# Reading a nanobody interface, swap by swap

The starting design is a nanobody whose three binding loops, CDR1, CDR2 and CDR3, sit around an exposed loop and neighbouring helices of methylated-DNA--[protein]-cysteine S-methyltransferase from Endozoicomonadaceae.

Starting nanobody: QVQLVESGGGVVQPGRSLRLSCAASGFNFIFYRIGWYRQAPGKQRELVASIRLFIGRINYADSVKGRFTISRDNSKNTMYLQMNSLKPEDTAVYYCAKIELLPGGERYLYWGQGTQVTVSS

Target: MVDPKRVWYILSQIPEGKVITYGKLAEMADAPKAARTVGNILKQLPAGTELPWHRVVNHKGKISVSKNTPRHQEQKMRLENEGVILATEKIDLKIYCWNGK

In silico complex, binder last:
């Protein structure tokens, strides 16, 4: 079982203007095969939180939630406000992926 | 329903101390920025101190650094403001606030009803 507090702690460390994948977040939380569970933990965060769930994207560098949802638009806006470029809805992970430091 | 209830205000002489409490319900402190604001007569409400998120990062207004200490007890969903070396300039109504991020990135604040602090000789 993934400890939500581990996930929250790692989230709080992701710098502004950087992203990580669900898989990397799960790996850092000592649960490398639990990316889906990490995704569920992030979905349960309450509205209006400053915990940076928006900095987590899928392995293709894309926002996971459907483009037609308010959550997708919120994540996109928050990333763009931090200077993250989404070219054709894709983030260049070579530029923007946080290395854990 | 978000509720914030301040207590601990009073009348004190300059140089003395007060400790304010803010009991919160309807939300969990660890997911938000929470803080103390104050409003002196004829002035705009101003930030005094804040704590944010699980990690508890703290920020102070320059005018209170070294004199005021913000803290919280997450198990009680309660925030505190220890106010030492009080000055007449600290006279104000003190408010507890919850800060949310709106989807566009703007901040929205929920307020308590306030507690009066009066520092006079």
């Amino acid at each position: 079982m993934v400890d939500p507090k581990r996930v929250w702690y790692i989230l709080s460390q992701i710098p502004e203007g950087k992203v990580i994948t669900y898989g990397k977040l799960a790996e850092m939380a000592d649960a490398p095969k639990a990316a889906r569970t990490v995704g569920n933990i992030l979905k349960q965060l309450p509205a209006g939180t400053e915990l940076p769930w928006h900095r987590v994207v899928n392995h293709k560098g894309k926002i996971s939630v459907s483009k037609n949802t308010p959550r997708h638009q919120e994540q996109k806006m928050r990333l763009e406000n931090e200077g993250v470029i989404l070219a054709t809805e894709k983030i260049d992970l070579k530029i923007y992926c946080w290395n854990g430091k | 329903q978000v509720q914030l209830v301040e207590s601990g205000g009073g009348v004190v002489q300059p140089g003395r101390s007060l400790r304010l409490s803010c009991a919160a319900s309807g939300f969990n402190f660890i997911f938000y920025r929470i803080g103390w604001y104050r409003q002196a007569p004829g002035k705009q409400r101003e930030l005094v101190a804040s704590i944010r998120l699980f990690i508890g990062r703290i920020n102070y207004a320059d005018s209170v650094k070294g004199r005021f200490t913000i803290s919280r007890d997450n198990s009680k969903n309660t925030m505190y403001l220890q106010m030492n070396s009080l000055k007449p300039e600290d006279t104000a109504v003190y408010y507890c606030a919850k800060i949310e991020l709106l989807p566009g990135g703007e901040r929205y604040l929920y307020w308590g009803q306030g507690t009066q602090v009066t520092v006079s000789s």

Numbering runs sequentially along each chain, not by an antibody scheme. In CDR1, F31 nestles among target W8, L45, P46 and L51, Y32 lies along the exposed loop, and R33 forms a salt bridge with target E50. CDR2 sets F54 against target W8 and Y9, while CDR3 hydrogen-bonds the L101 backbone to that of target G48.

Nothing here is measured in a lab: the structures and the effect of every change are computer predictions. Each variant is made from the running best and compared with it, and all swaps are in the nanobody.

## Y32Q + P103K + G104N

What happens when Y32 becomes glutamine and CDR3 gains polar side chains? Predicted binding is weaker. Y32 rests on target P46, G48 and T49 and hydrogen-bonds to the A47 backbone, whereas Q32 only grazes that loop. K103 and N104 gain backbone hydrogen bonds to target N81, apparently too little compensation.

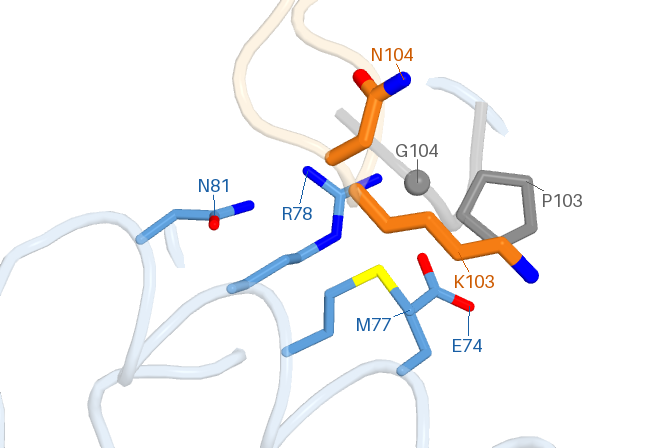
P103K + G104N near target E74, M77, R78 and N81, with old side chains gray, new ones orange and target residues blue. Throughout, dashed lines are the polar contacts of just the one model drawn; only those that persist from model to model count as bonds in the text.

## F31L + Y32T + R33S

Can smaller residues serve in CDR1? The variant badly underperforms in silico. It cannot be placed reliably on the target, so its contacts are unknown. Removing both rings and the charge facing target E50 probably strips away the main grip.

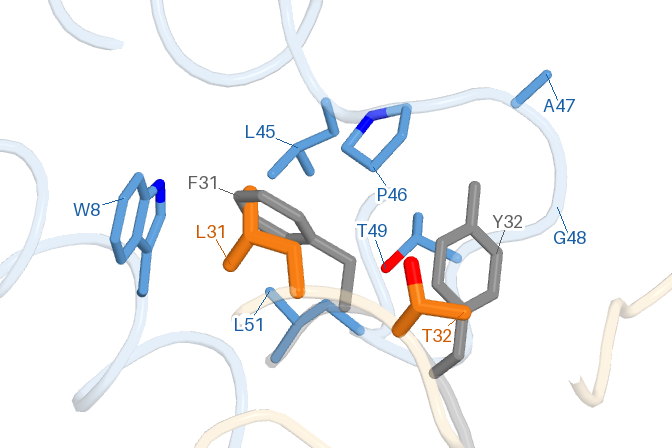
F31L + Y32T beside target W8, L45, P46 and L51.

## I55L + E100S + L101I

How do two leucine–isoleucine exchanges and one less acid fare? They are predicted to improve binding, and become the running best. L55 settles against target Y9, which I55 only brushes. S100 eases off target G48, and I101 preserves the backbone bond there. Better helix packing or less negative charge near target E50 could explain the gain.

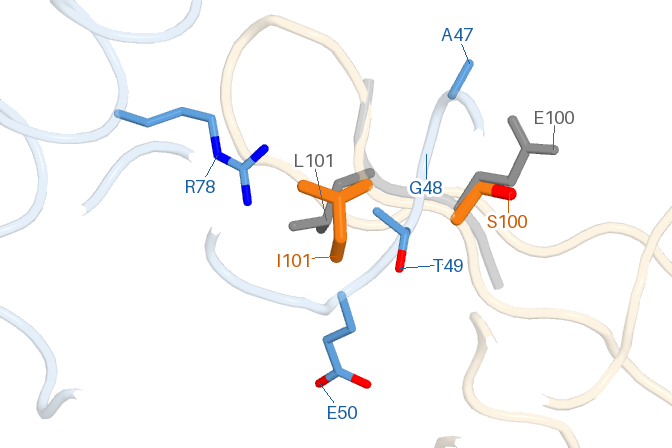
L101I + E100S near target G48, E50 and R78.

## N28T + L53A

What follows from trimming L53 while changing N28? Predicted binding is weaker. A53 still meets target E50 and L51 and adds a backbone hydrogen bond to E50, while position 28 stays off the interface. Nanobody L55 loses its hold on target Y9, a possible cause.

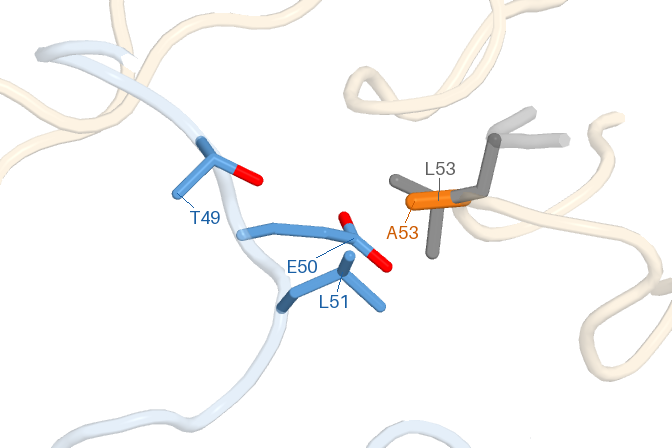
L53A beside target T49, E50 and L51.

## L53A + F54M

And if that trim comes with methionine at 54? This pair outperforms the running best in silico and replaces it. A53 again bonds to target E50, as now does the F31 backbone. M54 keeps the contacts with target W8 and Y9 and also reaches S12 and L51. Its flexible chain may fit well beside a small neighbour, though neither swap is tested alone.

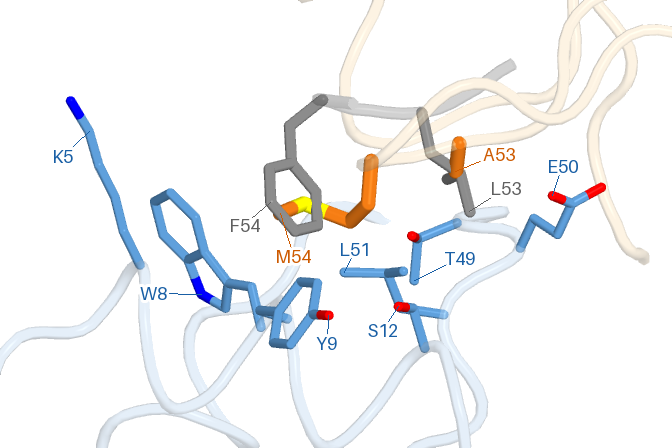
F54M + L53A among target W8, Y9, S12, E50 and L51.

## M54F + S100Q

What if phenylalanine returns, with glutamine at 100? The combination is predicted to impair binding. F54 gains target K5 but gives up S12 and L51, and Q100 presses on target G48. Either swap could be responsible.

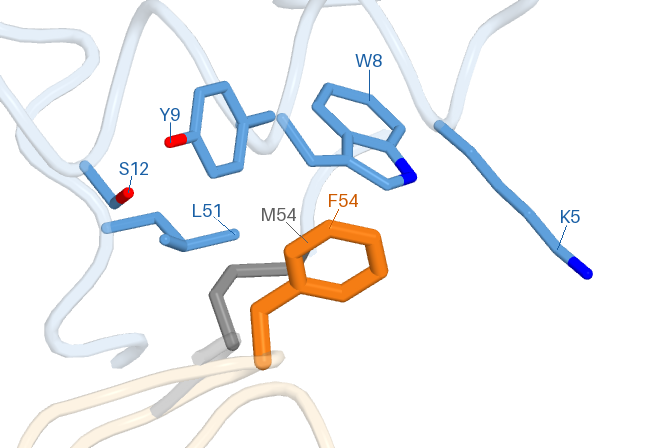
M54F beside target K5, W8, Y9, S12 and L51.

## F29I + R57I

Do isoleucines at 29 and 57 make a difference? Predicted binding is stronger, and both swaps join the running best. Neither position touches the target consistently, before or after, so direct contacts do not explain the gain.

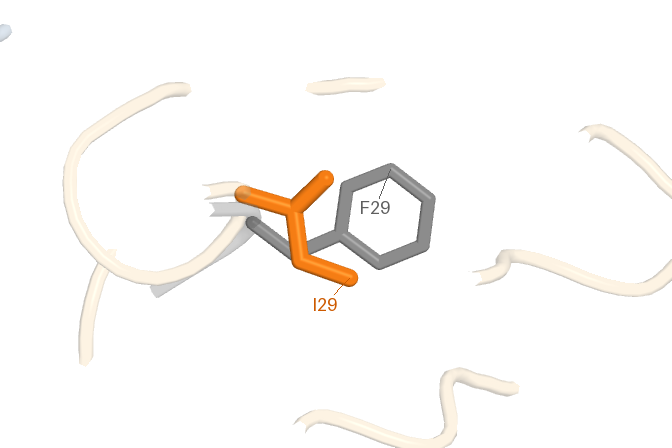
F29I, with no target residue near enough to draw.

## R33S + L55Y

How does the design take serine at 33 and tyrosine at 55? Predicted binding is much weaker. The salt bridge to target E50 gives way to a hydrogen bond, and the F31 and A53 backbones lose their bonds to E50. Y55 meets only target Y9, where L55 by now spans Y9, S12 and Q13. Both the loop and helix patches appear to suffer.

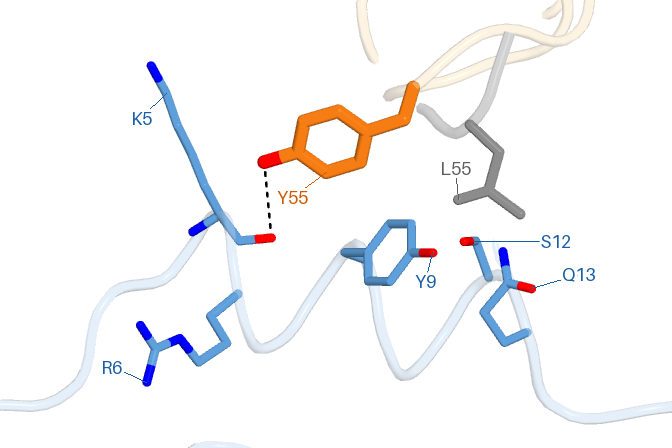
L55Y beside target Y9, S12 and Q13.

## I30L + F31M

Will other hydrophobic residues do at 30 and 31? The variant underperforms in silico. L30 merely skims target K5. M31 retains target W8, P46 and L51 but loses L45 and the backbone bond to E50, suggesting that a flat ring fills this hollow better.

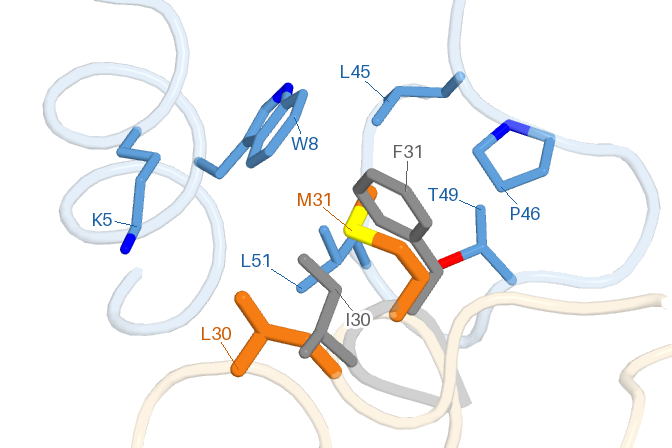
F31M + I30L among target K5, W8, L45, P46 and L51.

## I34M + G104T + Y108K

What comes of threonine at 104 with swaps at 34 and 108? Predicted binding is about the same, and the running best stays. T104 lacks glycine's backbone bond to target N81, and the other swaps make no lasting contact. That bond may contribute little.

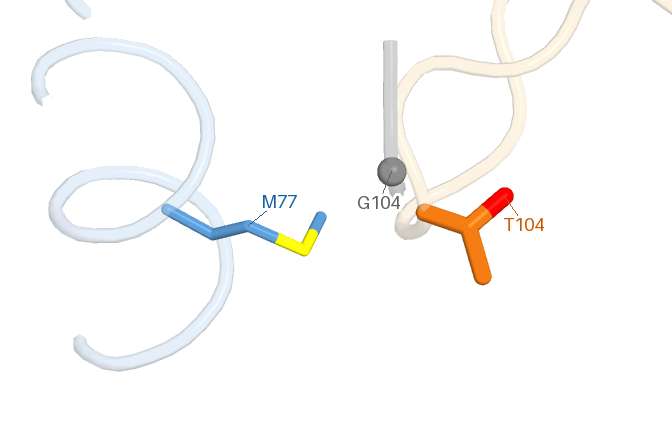
G104T next to target M77.

## G104T + L109Y

Does the same threonine behave differently alongside tyrosine at 109? The variant holds level in silico and is not kept. T104 trades the bond to target N81 for a faint touch on M77, while Y109 stays clear of the interface.

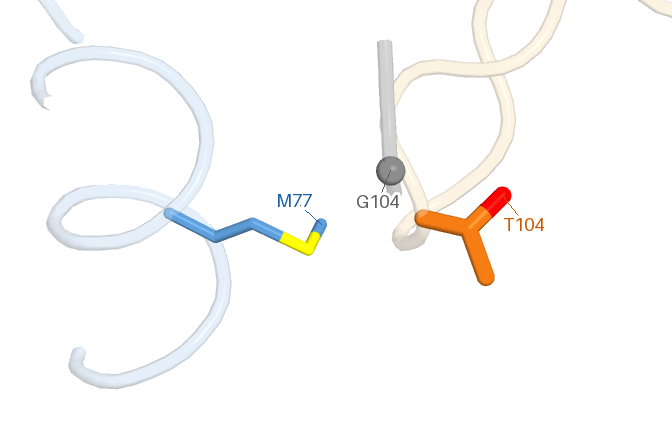
G104T with target M77 nearby.

## Y32H + G105S

Can histidine stand in for Y32, with serine at 105? These swaps are predicted to impair binding severely, and no dependable arrangement of the complex emerges. G105 only grazes target R78, so losing tyrosine's broad contact with the target loop is the likelier cause.

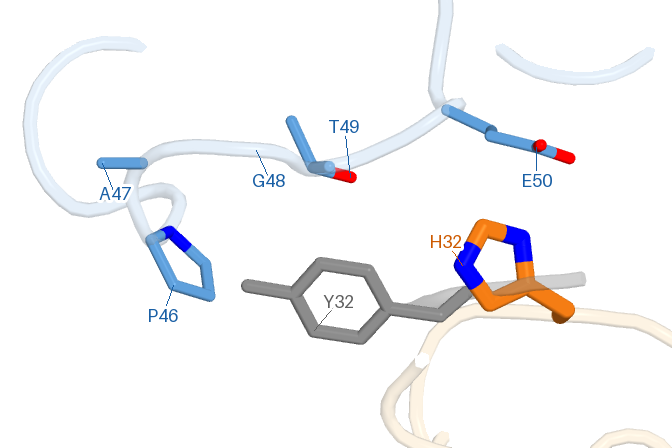
Y32H beside the target loop from P46 to E50.

## G104T + E106G

What about pairing T104 with glycine at 106? Predicted binding is essentially unchanged, so neither swap is carried forward. Here T104 keeps the bond to target N81 and leans on M77, while position 106 remains out of contact. Extra contact at this edge seems to buy little.

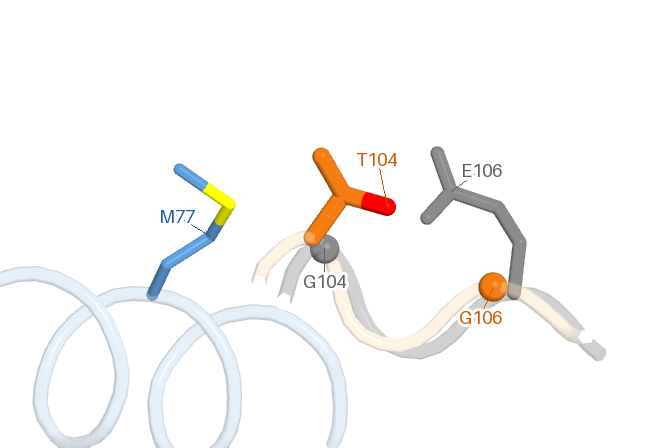
G104T + E106G, shown with target M77.

## Y32S + L55V + G56D

How do smaller residues at 32 and 55 fare with an acid at 56? Predicted binding is far weaker. S32 gives up tyrosine's contacts with the target loop, V55 no longer reaches target S12 or Q13, and D56 finds no steady partner. Nanobody R52 gains a bond to the target S12 backbone, which seems unable to offset the lost packing.

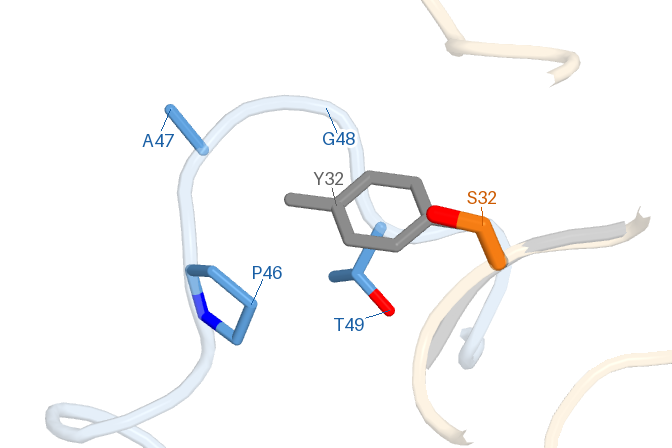
Y32S beside target P46, A47, G48 and T49.

## M54F + L55A

What if phenylalanine at 54 has alanine next door? The result is roughly a tie in silico, and the running best stands. A55 retains only target Y9, but F54 picks up target K5 and L51, and nanobody R33 and R52 add contacts with target E50. Gains may balance losses, so methionine does not look essential.

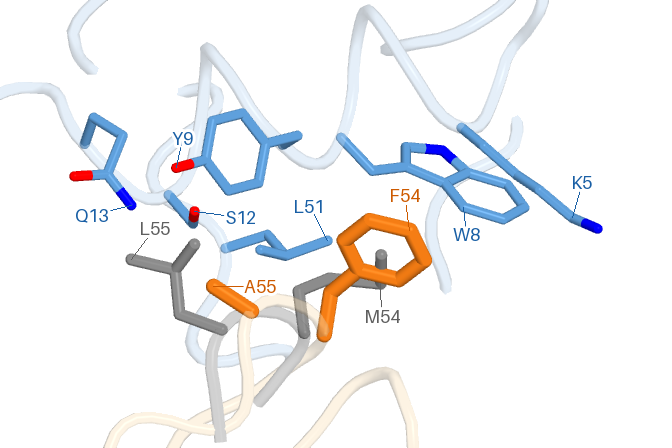
M54F + L55A near target K5, W8, Y9, S12, Q13 and L51.

## A53K + L55Y

Is there room for lysine at 53 and tyrosine at 55? The variant underperforms by a wide margin in silico, with no trustworthy placement on the target. Lysine might seem a natural partner for target E50, but its bulk, the tyrosine's, or both may prevent CDR2 from seating.

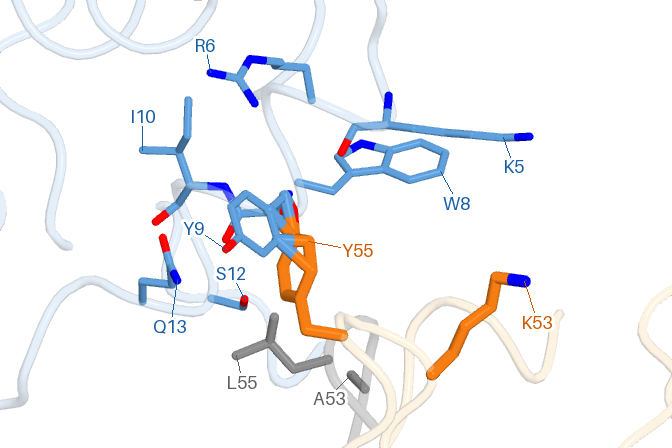
L55Y + A53K near target W8, Y9, S12 and Q13.

## F31Y + P103R

What does a hydroxyl on F31 do, together with arginine at 103? The pair is predicted to impair binding greatly. R103 meets target E74 as proline does. Y31 loses target W8, L51 and the backbone bond to E50, and CDR2 sheds helix contacts. A polar tip probably suits this hydrophobic hollow poorly.

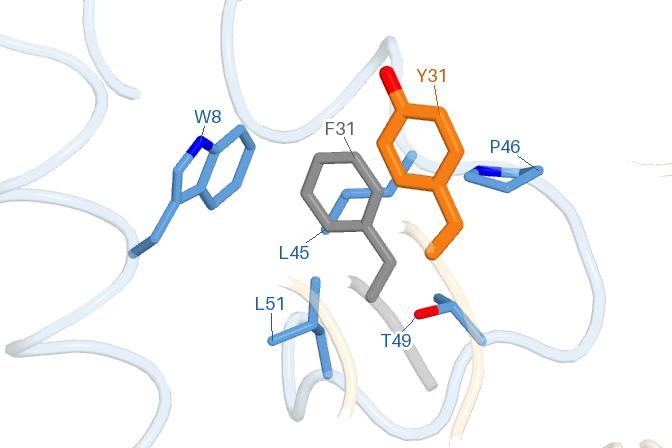
F31Y among target W8, L45, P46, T49 and L51.

## What this target wants from a binder

The overall best carries F29I + L53A + F54M + I55L + R57I + E100S + L101I. Its interface is confidently modelled, and its predicted binding is far stronger than the starting design's.

Final nanobody: QVQLVESGGGVVQPGRSLRLSCAASGFNIIFYRIGWYRQAPGKQRELVASIRAMLGIINYADSVKGRFTISRDNSKNTMYLQMNSLKPEDTAVYYCAKISILPGGERYLYWGQGTQVTVSS

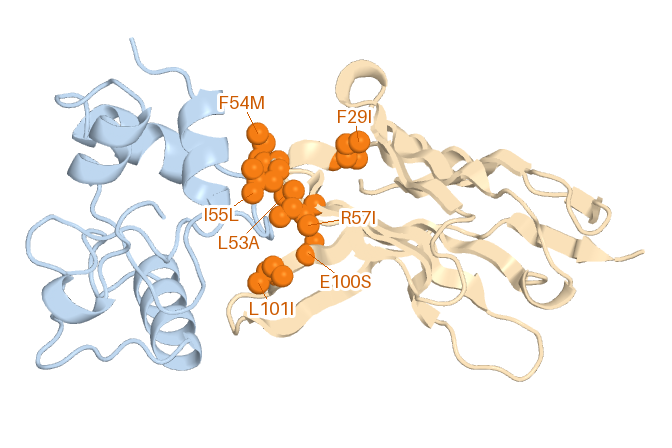
The final complex, with the target pale blue, the nanobody pale orange and side chains that differ from the start as orange spheres.

Because the swaps come in groups, lessons about single positions are inferences. The predictions favor a firm CDR1 grip: phenylalanine at 31 in the hollow of target W8, L45, P46 and L51, tyrosine at 32 along the target loop, and positive arginine at 33 opposite target E50. Backbone hydrogen bonds from nanobody positions 31, 53 and 101 fasten the same loop.

In CDR2, they favor a small residue at 53 paired with a hydrophobic one at 54 against target W8 and Y9, and leucine at 55 spanning target Y9, S12 and Q13. In CDR3, small S100 and aliphatic I101 fit well, and position 104 tolerates threonine. The isoleucines at 29 and 57 are favored as a pair, for reasons the contacts do not show.

The predictions argue against replacing the rings at 31 and 32, adding a polar tip at 31, removing the charge at 33, or crowding CDR2 with lysine at 53 or tyrosine at 55.